The target is a PIN domain-containing protein from the Methanomada group.

Target sequence: MQKHKSTDYNRNAICSIRILPDICVLISHNLSRLIKLGFIEGFEIVLPDFIEFTVDVLCDGRLKAGFYSEIAELKRLETKRKINILYCDYGKPLPINRRELIRMEDEFILEIAVATNSILLTSDKSLKEEAASVKQPVVYIPPRFQKNIKELAGELD

Starting minibinder: MSSFAGFIISIISAASSGGSSAAKFYIAGILYFMLEKLFDALQAKDKEKLKKIAKKAKKIADKLIKLYKKKKLSSKSLEEIYKEVEEEFKD

The two are predicted to dock like this:
Amino acid sequence: MQKHKSTDYNRNAICSIRILPDICVLISHNLSRLIKLGFIEGFEIVLPDFIEFTVDVLCDGRLKAGFYSEIAELKRLETKRKINILYCDYGKPLPINRRELIRMEDEFILEIAVATNSILLTSDKSLKEEAASVKQPVVYIPPRFQKNIKELAGELD
Amino acid sequence: MSSFAGFIISIISAASSGGSSAAKFYIAGILYFMLEKLFDALQAKDKEKLKKIAKKAKKIADKLIKLYKKKKLSSKSLEEIYKEVEEEFKD
């Protein structure tokens, strides 16, 4: 499992603008909905190679199902050439302990965002504020947008 | 102060720090502005405006990618994109 490597995340051949979604954005399906609305069509979606492990540790079965449904939808959108998916090899061991993983997750995501030169996409206000404090570009999806994005994506399909 | 004026001040502050991230801050702000307009149109249940915003968002995404690939993203080019969006949705 750890031997599966994505392509080199420093690859410049595509020259695309990169979005790094946090787990909350993926679980809510806000990323796929934004892509379908055209907001980030043609962009590259960066996913850390550890993202599934993190979800398996931190999320219950209902949230896990939401996450994996979103991954499947993103792969369909990639097949339709709406986006490109880039898996990023983090290259460092992760804590097994849930409490430590929760404490360190924001640091891991920010480190990946810097290394891949991505725009962070988050629904977590504290992560947005932390990104701003370290001058990491971030788009925040506040709670008032989450429900409306879901309805709008359904109407424009 | 309007949300968009606060957004512009925020971008200027971040861009003054320099570095390769400046264009990404402008892109993030344009995306947030378009999301805010999308939310307003949905709340008003204005289907025609929703379709216009979605169509414009796709055009903006295409333009941003084109400028990025040509290394022509700048505060000036991004400000021009913002003005285009602002004029289209000022009412």
């Amino acid at each position: 499992m750890q031997k599966h490597k994505s392509t080199d995340y420093n690859r410049n051949a595509i020259c695309s603008i990169r979005i790094l979604p946090d787990i909350c954005v993926l679980i809510s399906h806000n990323l796929s909905r934004l892509i379908k609305l055209g907001f980030i069509e043609g962009f590259e979606i960066v996913l850390p190679d550890f993202i599934e492990f993190t979800v398996d540790v931190l999320c219950d079965g209902r949230l896990k199902a939401g996450f994996y449904s979103e991954i499947a939808e993103l792969k369909r959108l990639e097949t339709k050439r709406k986006i490109n998916i880039l898996y990023c090899d983090y290259g460092k061991p992760l804590p097994i302990n849930r409490r430590e993983l929760i404490r360190m997750e924001d640091e891991f995501i920010l480190e990946i965002a810097v290394a891949t030169n991505s725009i962070l996409l988050t629904s977590d206000k504290s992560l947005k504020e932390e990104a701003a404090s370290v001058k990491q570009p971030v788009v925040y999806i506040p709670p008032r947008f989450q429900k409306n994005i879901k309805e709008l994506a359904g109407e424009l399909d | 102060m309007s949300s968009f004026a606060g957004f512009i001040i925020s971008i200027i502050s971040a861009a003054s720090s320099g570095g390769s991230s400046a264009a990404k801050f402008y892109i993030a702000g344009i995306l947030y502005f378009m999301l805010e307009k999308l939310f307003d149109a949905l709340q008003a249940k204005d289907k025609e405006k929703l379709k216009k915003i979605a169509k414009k968002a796709k055009k903006i995404a295409d333009k941003l990618i084109k400028l990025y690939k040509k290394k022509k993203l700048s505060s000036k080019s991004l400000e021009e994109i913002y003005k285009e969006v602002e004029e289209e949705f000022k009412d």

All structures and binding effects here were computed rather than measured, with each design judged by a model's score for the interface.

The first design carried Y32→F/E36→P/L50→I/A54→T and was far inferior to the starting binder by the score. Binder Y32 and E36 had both rested against target F145, while the other two positions made little contact. The variant could not be placed reliably on the target. Proline lacks a backbone NH and may have disrupted the binder's second helix, though it was not tested alone.

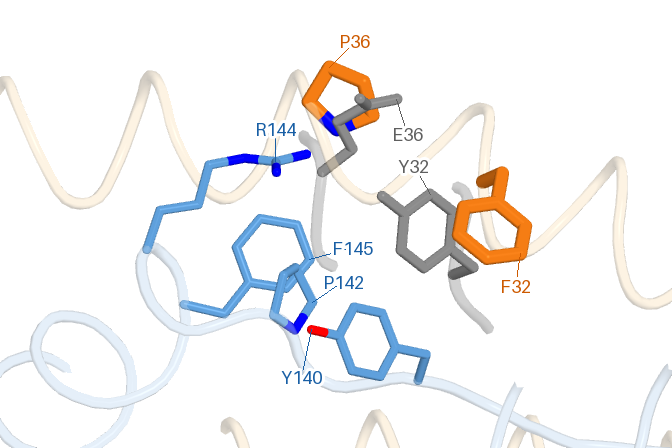
Y32→F and E36→P laid onto the earlier pose near target Y140, P142, R144 and F145, with old side chains gray, new ones orange and target residues blue. Each close-up shows one of several predicted models, with close polar atoms joined by dashes; the text follows the consensus of the predictions, so the two can differ.

With F25→Y/A54→G/A61→S/Y68→N, predicted affinity was higher, and this became the current lead. Binder Y25 stayed against target K135 and P137 and added a hydrogen bond to the K135 backbone. S61 bonded to the backbone of target I40, which alanine had only grazed. N68 gave up tyrosine's broader packing but bonded to the target C15 backbone and still touched I17. G54 remained peripheral. Pairing polar side chains with exposed target backbone plausibly helped, but no single substitution could be credited.

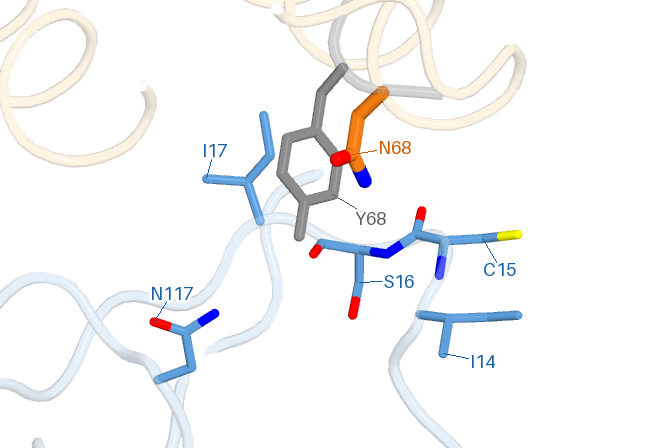
Y68→N beside target C15, S16 and I17.

M34→L/L64→E made the modelled interaction much weaker. Binder M34 had lain against target F39, and L64 had sat at the edge of target I17 and F43. No dependable binding pose emerged. Branched leucine may have fitted less well than flexible methionine, or glutamate may have been unwelcome beside hydrophobic residues.

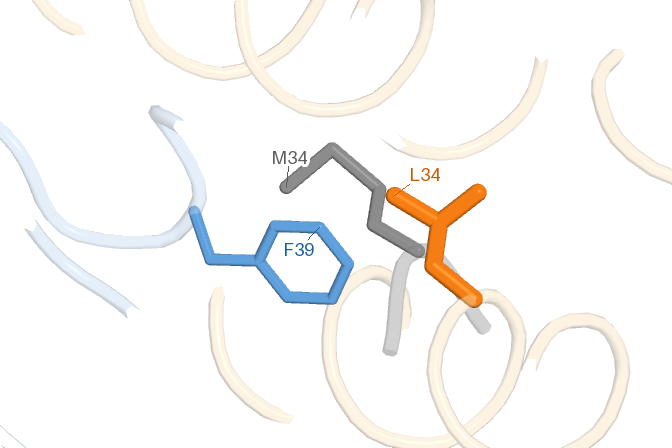
M34→L next to target F39.

The single substitution I27→E gave a much lower predicted affinity. The isoleucine had packed against target I17 and I119. Glutamate kept only I17, the binder shifted, and binder L31 lost target F39 and F43. The likely cause was the cost of putting a carboxylate on a greasy patch with no compensating charge.

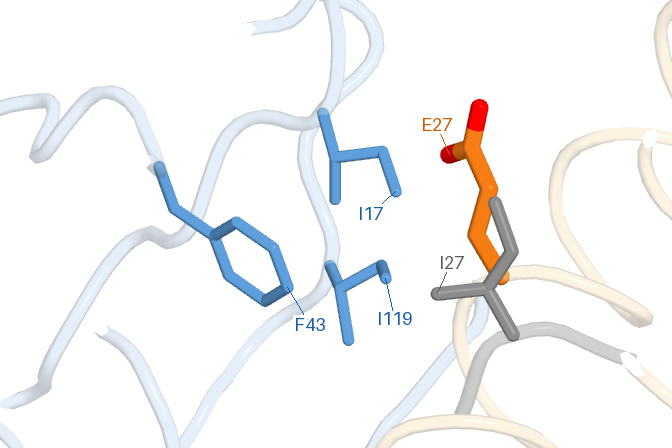
I27→E among target I17, F43 and I119.

Next came Q43→H/A57→K/K71→I/L73→V, which was far inferior by the score. All four original residues had touched the target only lightly, yet the variant had no convincing pose. Binder A57 faced target G38 and F39, where a long, charged lysine might have lacked room, but the contacts did not identify a culprit.

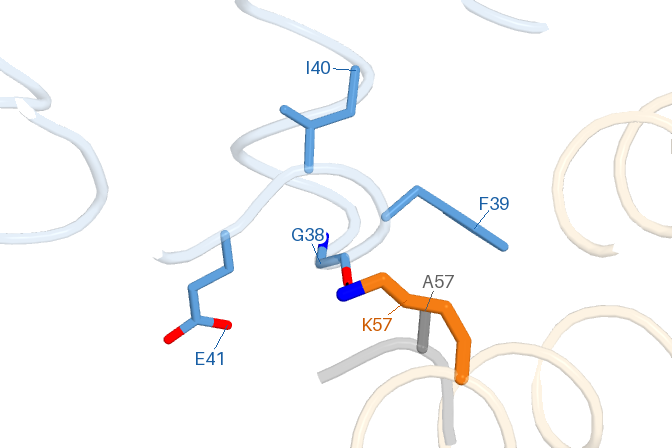
A57→K near target G38, F39, I40 and E41.

The modelled interaction got stronger with I65→V, which was carried into the current lead. Binder I65 had contacted target I17, G42 and F43, and valine kept just G42 and F43. Losing a contact does not explain a gain. Perhaps the shorter hydrophobic side chain let the helix settle more comfortably over the glycine.

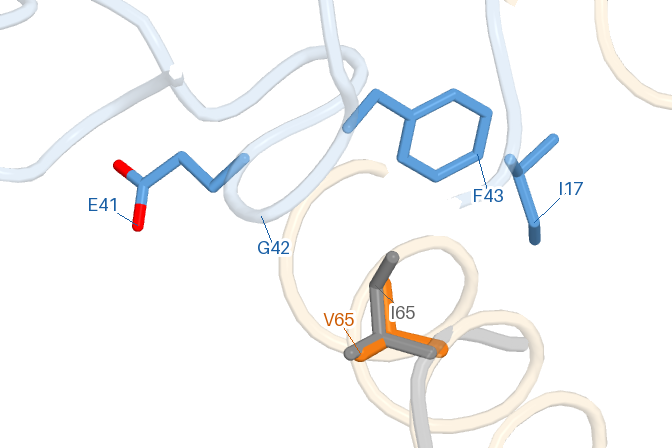
I65→V with target I17, E41, G42 and F43.

Predicted affinity was much lower for I27→V/L35→F/K47→I/A57→V. Binder V27 kept the same partners, and position 47 stayed marginal. F35 added target I40 and V139 to leucine's L34 and F39, and V57 pressed on target F39. Meanwhile binder L31 lost target F39 and I40, and binder Y32 lost V139. The bulkier residues may have displaced their neighbours instead of filling empty space.

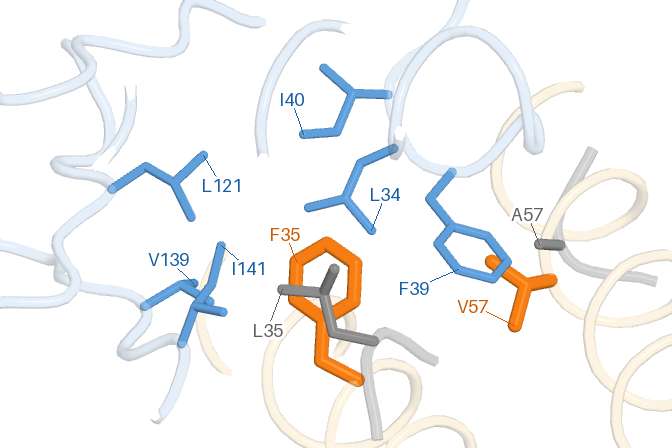
L35→F and A57→V near target L34, F39, I40, V139 and I141.

Q43→V left the score essentially unchanged, so the current lead stayed. In that lead, binder Q43 hydrogen-bonded to the target R144 backbone and touched F145, whereas valine made no consistent contact. Those interactions apparently contributed little, as often happens at a solvent-exposed rim.

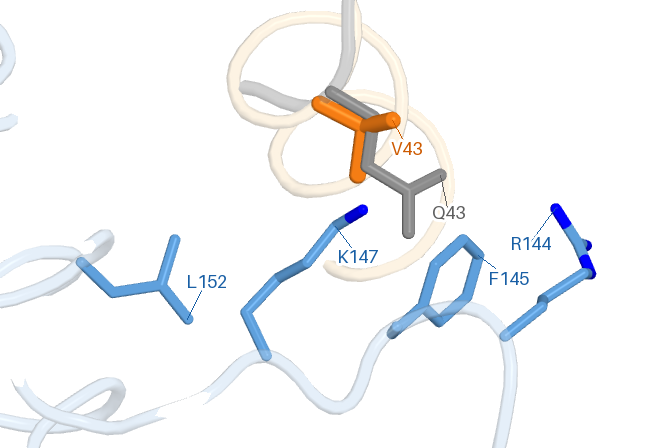
Q43→V near target R144 and F145.

The design with Y25→K was inferior by the score. Lysine preserved both the hydrogen bond to the target K135 backbone and the packing on K135 and P137, so the local contacts did not explain the drop. A positive charge near the target lysine, or poorer hydrophobic cover for the proline, could have been responsible. Farther away, binder L31 lost target F39 and F43.

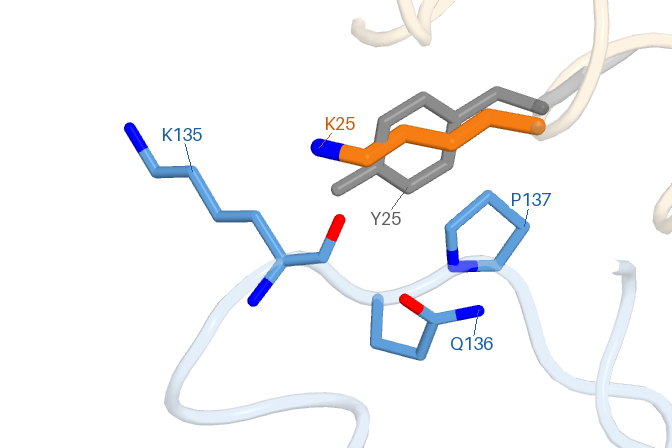
Y25→K beside target K135, Q136 and P137.

K45→R/A57→Q/S61→N/N68→W weakened the modelled interaction. Binder R45 lost lysine's contact with target L152, and Q57 lay against target G38 and F39. N61 exchanged serine's bond to target I40 for bonds to the F39 and E41 backbone, while W68 covered target S16 and I17 but dropped the C15 bond. Binder L31 again lost target F39 and I40, suggesting that the larger side chains disturbed the central packing.

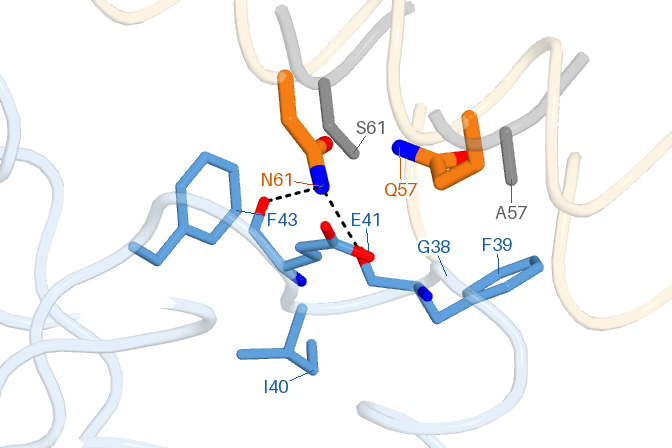
S61→N and A57→Q along target G38, F39, I40, E41 and F43.

K24→L/Y32→N raised predicted affinity and became the current lead. Binder L24 met the same target residues as lysine, N117, I119 and P137, but offered this largely nonpolar patch an uncharged side chain. N32 kept tyrosine's contact with target V139 and added hydrogen bonds to the backbone of V138 and Y140. An amide can both donate and accept, which suits the open edge of a strand. Either substitution, or both, could have produced the gain.

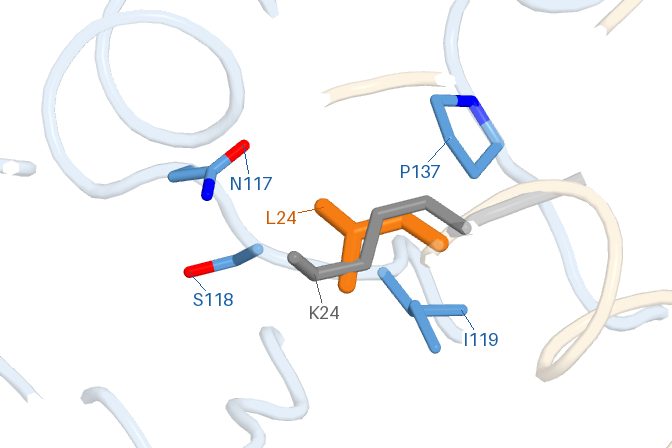
K24→L against target N117, S118, I119 and P137.

S21→K scored about the same as the current lead and was not kept. Binder S21 had only brushed target P137, while lysine reached Q136 and hydrogen-bonded to it. An exposed bond from a flexible side chain probably gained little over bonding to water.

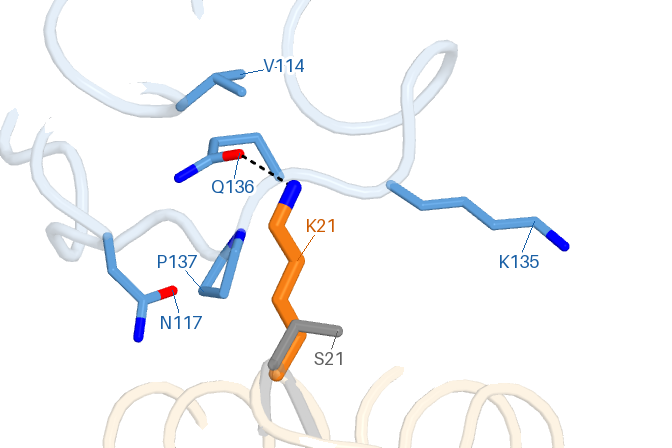
S21→K near target K135, Q136 and P137.

Predicted affinity was likewise unmoved by Q43→D, which was also set aside. Glutamine by then only skimmed target R144 and F145. Aspartate packed on F145 but formed no salt bridge with the arginine. Together with the valine result, this suggested a tolerant binder position.

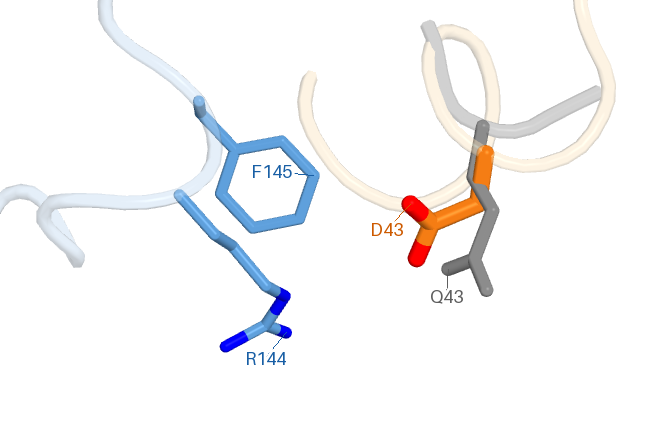
Q43→D beside target R144 and F145.

For L24→F/N32→Y/F39→I/Q43→W, the modelled interaction was weaker. Binder F24 kept leucine's partners and W43 reached target N148, but Y32 packed on target Y140 without asparagine's backbone bonds. Binder F39 had nestled among target I141, P142, F145 and I149, and isoleucine retained only F145. The lost bonds and the poorly filled pocket were both plausible causes.

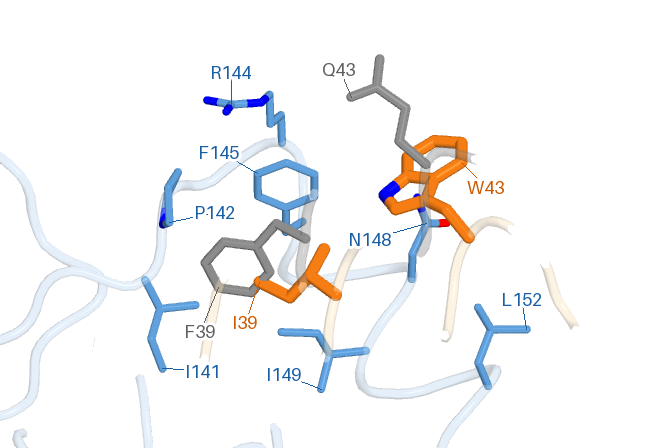
F39→I and Q43→W near target I141, P142, R144, F145, N148 and I149.

N32→Y/M34→L/G54→L/N68→Y was far inferior by the score. The two tyrosines gave up the asparagines' bonds to target V138, Y140 and C15. Leucine at binder position 34 still touched target F39, and L54 added packing on target L37 and L156, but binder F39 slipped off target I141 and P142. The extra hydrophobic bulk apparently could not make up for these losses.

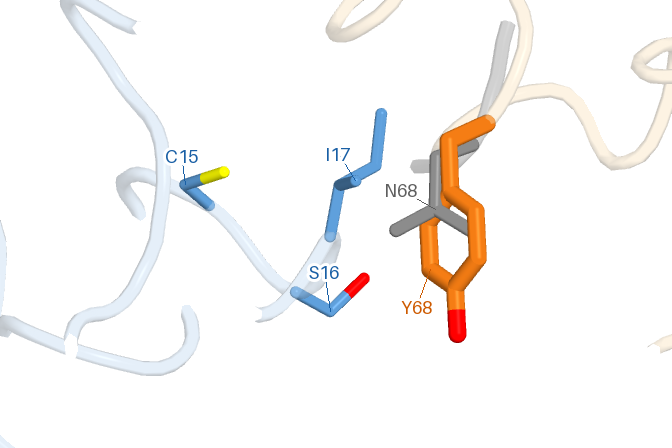
N68→Y beside target C15, S16 and I17.

Y25→I made no real difference to predicted affinity, and tyrosine was retained. Isoleucine lost the bonds to the target K135 and Q136 backbone and packed only on P137. Since lysine had kept a backbone bond and still scored lower, uncharged hydrophobic cover for the proline seemed to matter more than hydrogen bonding here.

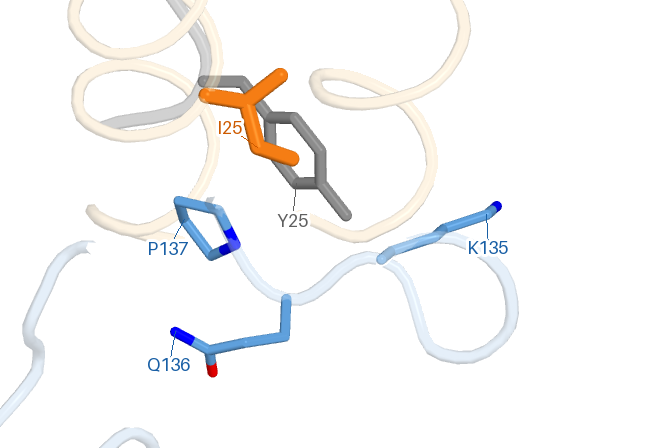
Y25→I next to target K135, Q136 and P137.

The best design overall therefore combined K24→L/F25→Y/Y32→N/A54→G/A61→S/I65→V/Y68→N. It had a confidently modelled interface and was far superior to the start by the score.

Final sequence: MSSFAGFIISIISAASSGGSSAALYYIAGILNFMLEKLFDALQAKDKEKLKKIGKKAKKISDKLVKLNKKKKLSSKSLEEIYKEVEEEFKD

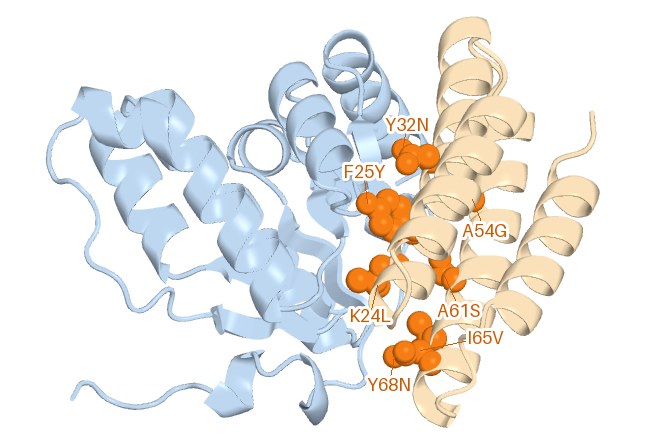
The final complex, with the target pale blue, the binder pale orange and side chains that differ from the start as orange spheres.

The predictions favored a closely fitted hydrophobic core on this target. Binder I27 covered target I17, F43 and I119, and binder L31 covered I40 and V139. Binder M34, L35 and L38 surrounded target F39, while the binder's own aromatic F39 sat among target I141, P142, F145 and I149. Hydrophobic residues at binder positions 24 and 25 suited target P137, and valine was preferred to isoleucine at 65.

Around that core, the better-scoring designs used short polar side chains to bind target backbone: N32 to V138 and Y140, S61 to I40, and N68 to C15, although none was tested alone. Binder K58 formed a salt bridge with target E41 in both the starting and final designs, and the single substitutions at 21 and 43 changed little.

The clearest things to avoid were glutamate at binder position 27 and lysine at 25. Proline at 36, leucine at 34, isoleucine at 39 and larger residues at 35, 54, 57 or 61 also appeared only in lower-scoring designs, but always alongside other substitutions, so the evidence against each was weaker.